The binder covered a largely helical face of the target, a thiopeptide-type bacteriocin biosynthesis protein. Nonpolar side chains and small glycine and alanine residues made up much of this surface, with charged groups among them and a short stretch of strand alongside.

Target sequence: EDAVLSVLGGMPIEAAARRAETSPARLAAAVERYRAAGQTALHQQSAGWHQVYVQFADYPTAARAFRAYLLPALREETVGAWWFLRKYPYWRLRVHPAPGAPAEPVIAHVTQALDSAVSWGVVKDWQPSLYEPESIAFGGLEGLEIAHRLFHADSLGVLAYDQLAAQGVVRLPEATVTSL

Starting binder, a 94-residue minibinder: SFYDIYKDLFDFLKEYGFNVNFFFSYSDGKFKFYPKDPKGSNEEEFDKHLDDLLKRYESVEDTNEFEKAPKEHFKLLIELVKHLFRYYRRRRRR

The predicted pose of the binder on its target:
């Protein structure tokens, strides 16, 4: 524990490992386990939502990569809901376990899909991040709950209509002014 | 088409101060309402208009699986804006 905290405080891992009489590899693993546990506790403050930032290798075709490599994992029955926010260069993917499903296996399943996508070269990098829901902006907790269901339906719709628009089956309206 | 019904919804919501100009694109930006409460409006008339729009949408015949997702999306959007209208009106009275 002391060596883990020393590394988190900035001590070089080789020096901390020597002081703790352990290997740098073992200490690095312990530091990561400690960091992951802290992230899990903070995610409980996020009402059970877990967020990852995903940097796709090619942002203009990210929806195709998402459908091919991430969507199958998100359709697993232990995943209750998910949605994304697209802010270049990242997609912010937010995932909530199904009721009664333990969070750790669900998140591990999603991150295994992300790691596979990295090995195939369609995801450049990903990292966990804290999701802070804006309950006041959505009319309190009741409104936020409705909003999360809406965002899940919205993200499904974005992927479905992007695919159909690319095939020429449907025409997407100009619903968003891109003059940001 | 359901695209026209969404446009009618957004036009209606703009009259009530909702700055909603996204269509299937809440995933591209933060969703924020800054509603304006027009004088003389009431919750019953607001709800009735939205319910009428929902009925129009629900009467559109589904031609494929992808048209079912927009109906659920529209229903949830209606539910949310009804909640927000009440929420912000009550806070503005203070």
């Amino acid at each position: 524990e002391d060596a883990v905290l020393s590394v988190l405080g900035g001590m070089p891992i080789e020096a901390a490992a020597r002081r703790a009489e352990t290997s740098p590899a073992r200490l690095a693993a312990a530091v990561e386990r400690y960091r992951a546990a802290g992230q899990t506790a903070l995610h409980q403050q996020s009402a059970g939502w877990h967020q990852v930032y995903v940097q796709f290798a090619d942002y203009p075709t990210a929806a195709r990569a998402f459908r091919a490599y991430l969507l199958p994992a998100l359709r697993e029955e232990t995943v209750g809901a998910w949605w994304f926010l697209r802010k270049y260069p990242y997609w912010r993917l937010r995932v909530h376990p199904a009721p009664g499903a333990p969070a750790e296996p669900v998140i591990a399943h999603v991150t295994q899909a992300l790691d596979s996508a990295v090995s195939w070269g369609v995801v450049k990098d990903w990292q966990p991040s804290l999701y802070e829901p804006e309950s006041i902006a959505f009319g309190g907790l009741e409104g936020l709950e409705i909003a999360h269901r809406l965002f899940h339906a919205d993200s499904l719709g974005v992927l479905a209509y992007d695919q159909l628009a690319a095939q020429g089956v449907v025409r997407l309206p100009e619903a968003t002014v891109t003059s940001l | 088409s359901f695209y026209d019904i969404y446009k009618d919804l957004f036009d209606f919501l703009k009259e009530y101060g909702f700055n909603v100009n996204f269509f299937f694109s809440y995933s591209d930006g933060k969703f924020k309402f800054y509603p304006k409460d027009p004088k003389g409006s009431n919750e019953e008339e607001f709800d009735k208009h939205l319910d009428d729009l929902l009925k129009r949408y629900e009467s559109v015949e589904d031609t494929n699986e992808f048209e079912k997702a927009p109906k659920e999306h529209f229903k949830l959007l209606i539910e949310l804006v009804k909640h927000l209208f009440r929420y912000y009106r009550r806070r503005r009275r203070r």

At the start, the binder's third helix lay along the target from Ile136 to Leu164, while its loop at positions 24 to 28 reached target Phe84, Arg86, Phe151 and Asp154. All structures and outcomes described here were computed, and none was measured in an experiment. Each mutant was built from the best design so far, the incumbent, and compared with it.

## Mutant 1: position 84

The first replacement was proline in place of Leu84, a third-helix residue that rested against target Phe138. Predicted binding was far weaker, and the starting design remained the incumbent.

Pro84 still touched Phe138, but binder His83 lost its hold on target Gly139, and binder Ser25 its backbone hydrogen bond to target Asp154. Proline cannot donate a helical hydrogen bond, so it probably distorted this part of the helix.

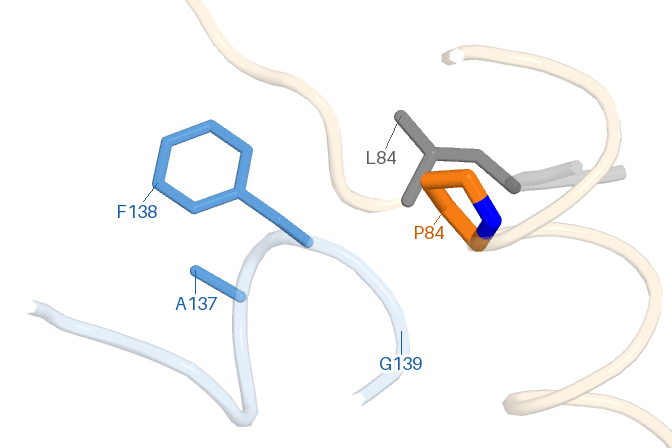
Proline in place of Leu84 near target Ala137, Phe138 and Gly139, with the old side chain gray, the new one orange and the target's residues blue. Throughout, dashed lines are the polar contacts of just the one model drawn; only those that persist from model to model count as bonds in the text.

## Mutant 2: positions 32 and 67

This mutant had leucine in place of Lys32, in the second strand, and tyrosine in place of Glu67, in the third helix. Lys32 had only grazed target Glu134, and Glu67 had no lasting contact. The prediction was essentially unchanged, and neither replacement was kept.

Neither new side chain engaged the target, which likely explains the indifference, although binder Phe10 picked up target Leu180.

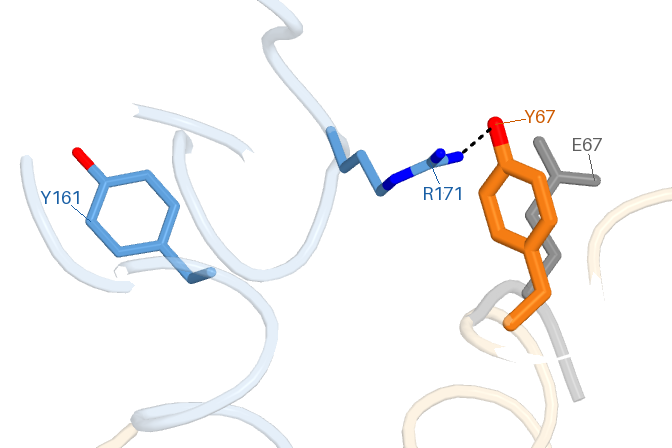
Tyrosine in place of Glu67, shown with target Tyr161 and Arg171.

## Mutant 3: positions 80 and 83

Tyrosine went in place of both Leu80 and His83 in the third helix. The leucine had covered target Gly143, Ile146 and Ala147; the histidine lay over Gly139, Glu142 and Gly143 and hydrogen-bonded to the Gly139 backbone. The pair came out level in the prediction and was set aside.

Both tyrosines preserved those contacts. Tyr80 added target Leu150 and a hydrogen bond to the Phe138 backbone, and Tyr83 reached Ile146. However, binder Leu84 left Phe138 and binder Tyr88 lost its bond to the Ile136 backbone, so gains and losses may have cancelled.

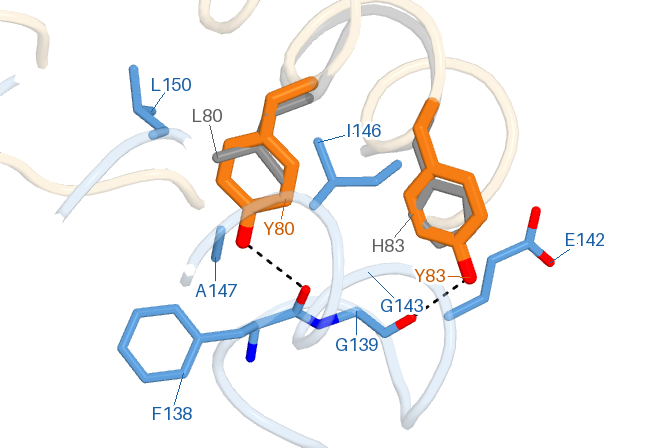
Tyrosines in place of Leu80 and His83, with target Phe138, Gly139, Glu142, Gly143, Ile146, Ala147 and Leu150.

## Mutant 4: positions 2 and 67

Next came methionine in place of Phe2, a first-helix residue that brushed target Tyr161, and aspartate in place of Glu67, which had no regular partner. By the model, this mutant was about as likely to bind, so the incumbent stood.

Neither newcomer held a contact, suggesting that both positions were peripheral. Elsewhere, binder Tyr26 gained target Leu85.

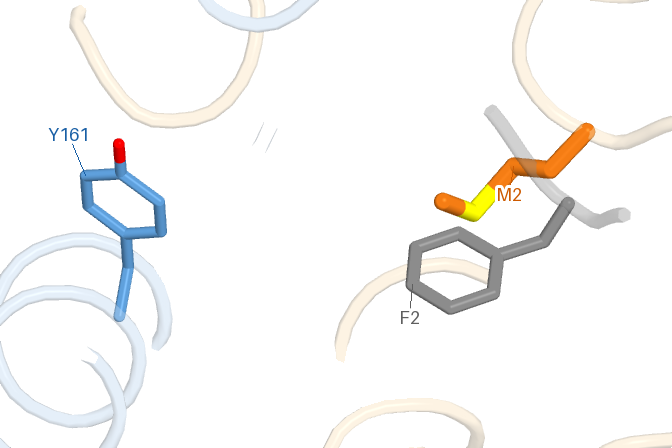
Methionine in place of Phe2, shown with target Tyr161.

## Mutant 5: position 76

Here the third helix carried tryptophan in place of Leu76, which had sat against target Arg149 and Leu150. The modelled interface deteriorated, and the replacement was dropped.

Trp76 touched the same residues, but nearby Glu79 on the binder lost both its packing on target Ile146 and its salt bridge to Arg149. The backbone bond from binder Ser25 to target Asp154 also disappeared. The bulky indole may have crowded the meeting of the two helices.

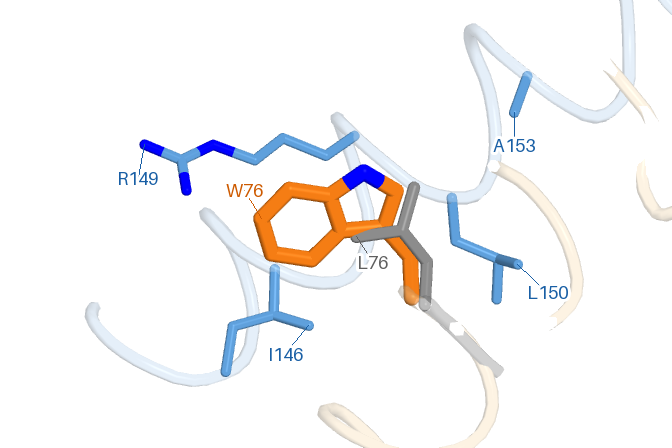
Tryptophan in place of Leu76, with target Ile146, Arg149, Leu150 and Ala153.

## Mutant 6: positions 28 and 70

This mutant combined proline in place of Asp28, in the loop, with threonine in place of Pro70, in the third helix. Asp28 had formed a salt bridge with target Arg86, and Pro70 had leaned on target Tyr161. It came out ahead in the prediction and became the incumbent, carrying both replacements forward.

Neither new residue touched the target consistently, but the binder settled differently. Its Asn64, Phe66 and Glu72 gained target Leu164, Gly157 and Ala153, respectively. Binder Phe24 left Tyr161, and His73 lost its Ala153 contact and its hydrogen bond to Asp154. Proline may have stiffened the loop, or threonine may have let the helix relax; the two were never tested separately.

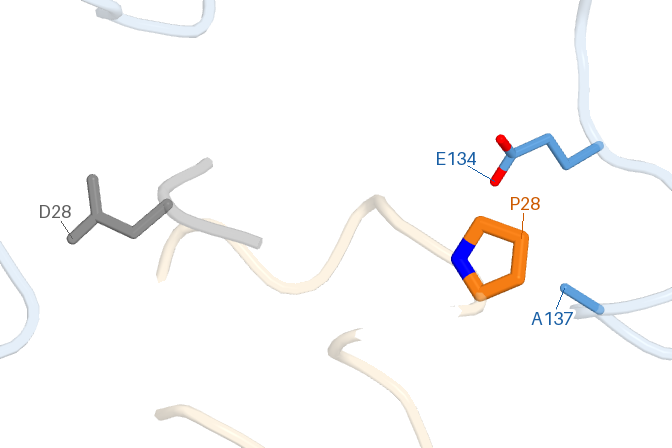
Proline in place of Asp28 near target Glu134 and Ala137, with the old binder laid onto the new pose.

## Mutant 7: positions 26 and 35

Aspartate in place of Tyr26 was paired with glycine in place of Pro35, both in loops. Tyr26 had nestled against target Trp83 and Phe151, while Pro35 had no persistent contact. Predicted binding hardly moved, and the pair was not adopted.

Asp26 turned to target Arg86, making a salt bridge and a backbone-to-backbone hydrogen bond, while Gly35 stayed out of contact. Polar pairing may have compensated for the lost aromatic packing.

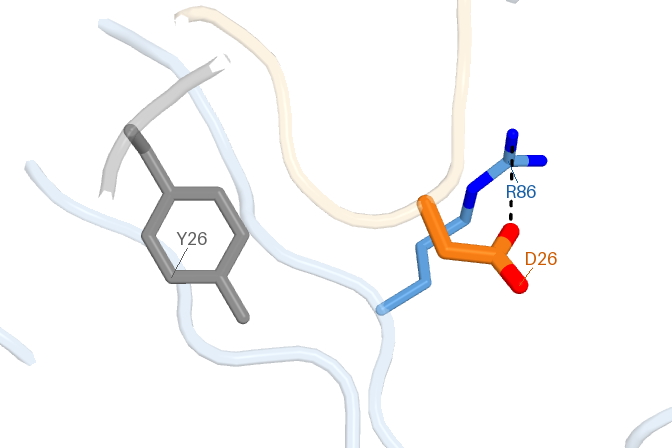
Aspartate in place of Tyr26 beside target Arg86, with the old binder overlaid on the new pose.

## Mutant 8: positions 25 and 73

The replacements were leucine in place of Ser25, a loop residue then without a stable contact, and isoleucine in place of His73, which lay on target Leu150 and Asp154. The model found binding neither more nor less likely, leaving the incumbent in place.

Leu25 bonded to Asp154 through its backbone, an interaction that needs no particular side chain. Ile73 kept the histidine's partners and added Ala153. Perhaps offsetting this, binder Phe66 lost target Gly157 and binder Leu77 lost Leu150.

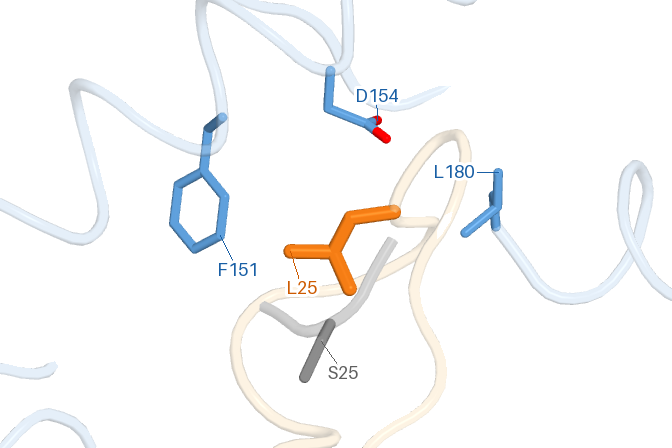
Leucine in place of Ser25, with target Phe151, Asp154 and Leu180 and the old binder laid onto the new pose.

## Mutant 9: positions 22 and 79

This mutant had tyrosine in place of Phe22, a loop residue that skimmed target Asp154 and Ser179, and aspartate in place of Glu79, which packed against Ile146 and paired with Arg149. The modelled interface held steady, and neither change was retained.

Tyr22 remained marginal, and the shorter Asp79 lost the salt bridge and only brushed Ile146. Binder Tyr26 and Leu80 both gained target Phe138. The salt bridge therefore seemed dispensable, at least alongside these other shifts.

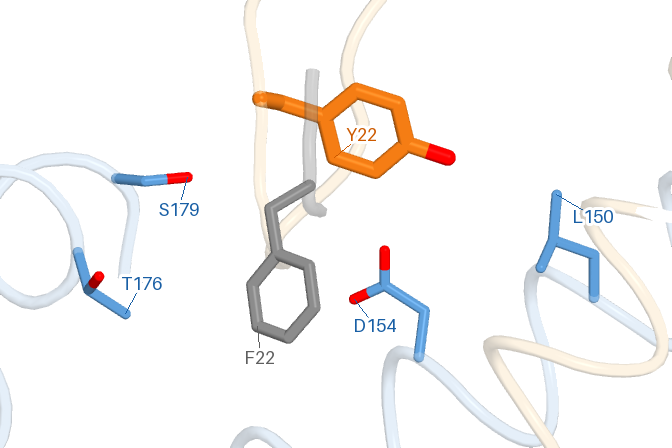
Tyrosine in place of Phe22, with target Leu150, Asp154, Thr176 and Ser179.

## Mutant 10: positions 23 and 26

The loop received isoleucine in place of Phe23, which had touched target Leu180, and valine in place of Tyr26, which had touched Trp83 and Phe151. The result was a near tie in the prediction, so the incumbent stayed.

Ile23 moved to target Thr176. Val26 met Trp83, Leu85 and Asp154, and its backbone bonded to Asp154. As in mutant 7, the loop apparently found alternative contacts without an aromatic ring at position 26.

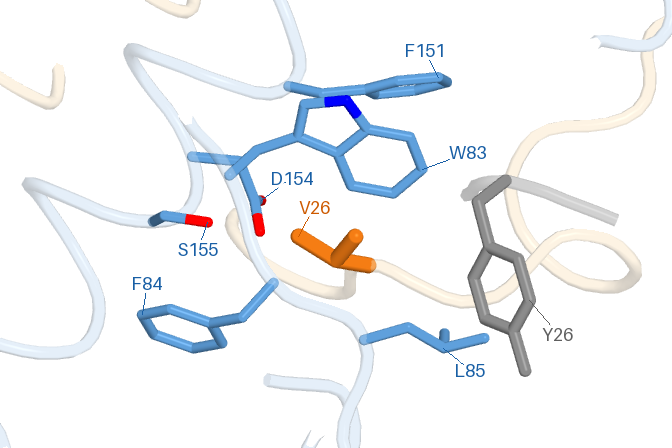
Valine in place of Tyr26 near target Trp83, Leu85, Phe151 and Asp154, with the old binder superposed on the new pose.

## Mutant 11: position 76

The single replacement was alanine in place of Leu76, the helical residue against target Arg149 and Leu150. Predicted binding was about the same, and leucine was retained.

Even alanine reached both residues, although binder Glu72 lost target Ala153. Together with the tryptophan result on the earlier incumbent, this suggested a close approach that tolerated less bulk more readily than more.

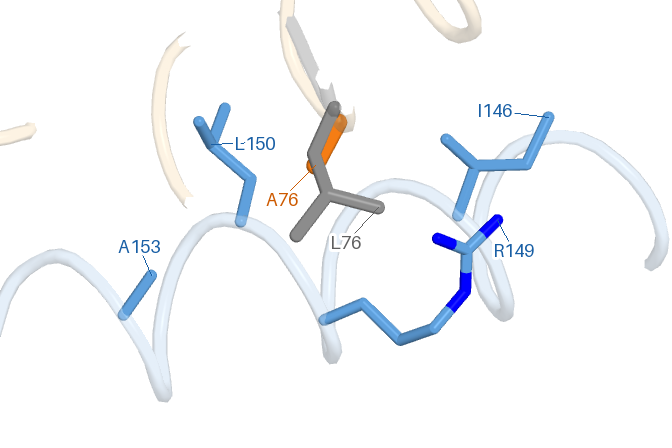
Alanine in place of Leu76, with target Ile146, Arg149, Leu150 and Ala153.

## Mutant 12: positions 23 and 27

Tryptophan in place of Phe23 came with aspartate in place of Ser27. The phenylalanine had rested on target Leu180, and the serine had no firm contact in this incumbent. The mutant finished neither ahead nor behind in the prediction and was not carried on.

Trp23 shifted to target Thr176, as isoleucine had, and Asp27 formed a salt bridge with target Lys87. That charge pair may have gained little because of competition from water.

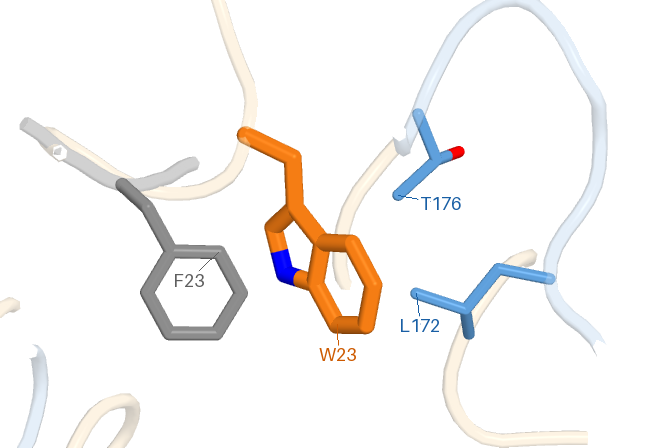
Tryptophan in place of Phe23 near target Leu172 and Thr176, with the old binder laid onto the new pose.

## Mutant 13: position 69

This mutant put glycine in place of Ala69, whose methyl group in the third helix touched target Leu156. Modelled binding showed no real change, and alanine stayed.

Gly69 lost that contact, and binder Glu72 left target Ala153. Binder His73 regained Ala153 and its hydrogen bond to Asp154, possibly making up the difference.

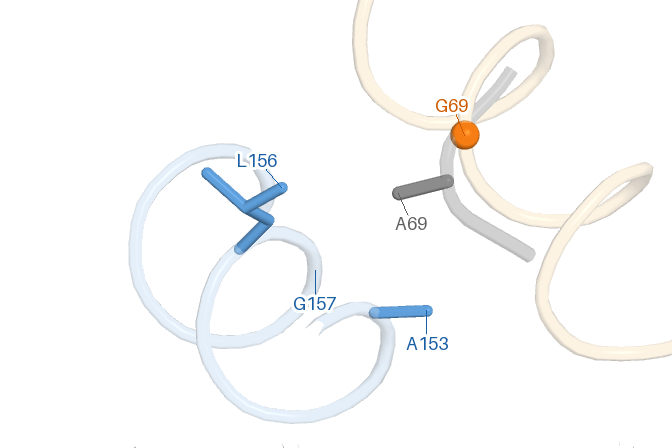
Glycine in place of Ala69, with target Ala153, Leu156 and Gly157.

## Mutant 14: position 73

Phenylalanine went in place of His73, the helical residue on target Leu150 and Asp154. By the model, binding was about equally likely, and the incumbent was kept.

Phe73 covered the same residues. Among other small shifts, binder Phe66 traded target Gly157 for Leu164, and binder Leu80 gained Phe138. Since isoleucine had also been tolerated, position 73 probably supplied packing more than specific polar chemistry.

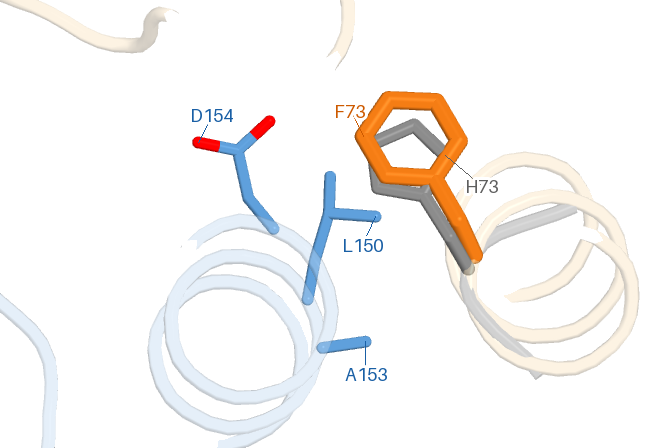
Phenylalanine in place of His73, with target Leu150, Ala153 and Asp154.

## Mutant 15: position 27

The loop carried glutamine in place of Ser27, which lacked a lasting contact in the incumbent. Predicted binding was stronger, and this mutant became the new incumbent.

Gln27 lay against target Leu85 and hydrogen-bonded to the backbone of Arg86, while binder Tyr26 and Leu80 gained target Phe138. Glutamine's length and neutral amide probably let it both pack and bond at the target strand, a combination that neither serine nor aspartate had shown on this version of the binder.

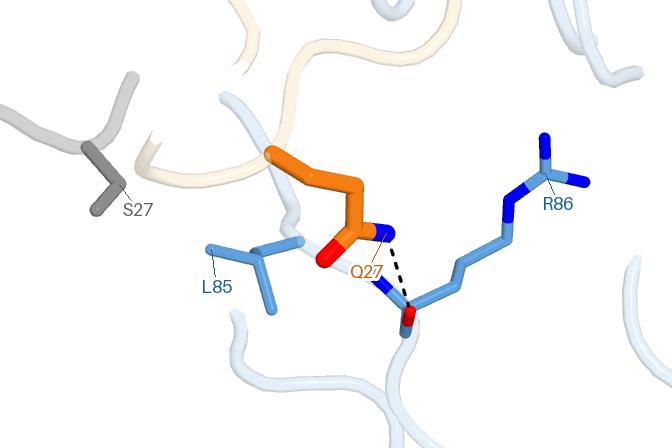
Glutamine in place of Ser27 beside target Leu85 and Arg86, with the old binder overlaid on the new pose.

## Mutant 16: positions 32 and 94

Proline in place of Lys32, in the second strand, was combined with glutamine in place of Arg94, at the C-terminus. Neither original residue had a sustained target contact. The mutant came out behind in the prediction and was discarded.

The new residues made no steady contacts either, yet the binder loop lost hydrogen bonds from Ser25 and Gln27 to target Arg86, and from Tyr26 to Asp154. Leucine had been tolerated at position 32, so proline may have disturbed the strand supporting the loop, though a contribution from Gln94 could not be excluded.

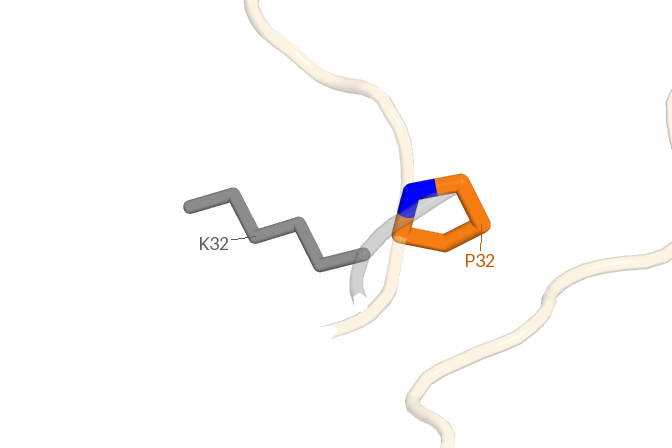
Proline in place of Lys32, with no target residue near enough to be drawn.

## What the predictions favored

The best design was mutant 15, with glutamine in place of Ser27, proline in place of Asp28 and threonine in place of Pro70. It came out far ahead of the start in the prediction, and its interface was modelled with confidence.

Final binder: SFYDIYKDLFDFLKEYGFNVNFFFSYQPGKFKFYPKDPKGSNEEEFDKHLDDLLKRYESVEDTNEFEKATKEHFKLLIELVKHLFRYYRRRRRR

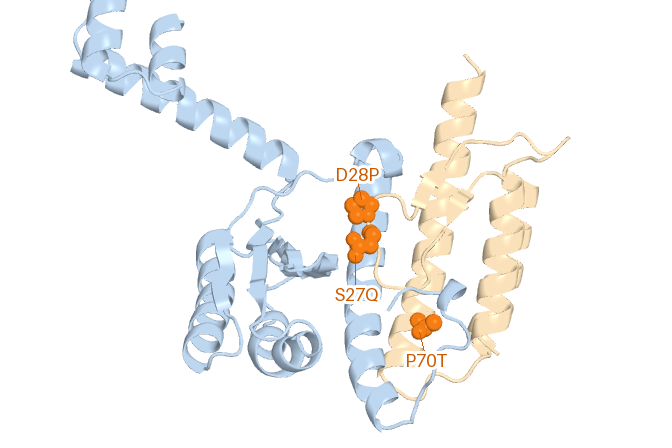
The whole final complex, with the target pale blue, the binder pale orange and the side chains that differ from the start as orange spheres.

The predictions favored an unbroken binder helix presenting mostly nonpolar side chains. Phe66 covered target Gly157, Ala160, Tyr161 and Leu172, and positions 73, 76 and 77 gathered around target Leu150. Leu80 and Leu84 met Phe138, while His83 bonded to the backbone at Gly139 and Gly143. Position 73 accepted histidine, isoleucine or phenylalanine, and position 76 suited leucine or alanine. Tyrosines together at 80 and 83 brought no predicted gain.

The binder loop formed the other anchor. Phe23 and Phe24 packed near target Leu172, Val177 and Leu180, Tyr26 lay among the target's aromatic rings, and the backbone at 25 and 26 bonded to Asp154. The clearest side-chain preference was for glutamine at 27, reaching target Leu85 and the Arg86 backbone. Pro28, which finally touched Leu85, and Thr70 were supported only as a pair.

The predictions argued against proline at 84, tryptophan at 76 and, less certainly, proline at 32. Mutants that added salt bridges from the loop showed no advantage. Overall, the model favored close helical packing and a well-supported loop hydrogen-bonded to target Arg86 and Asp154.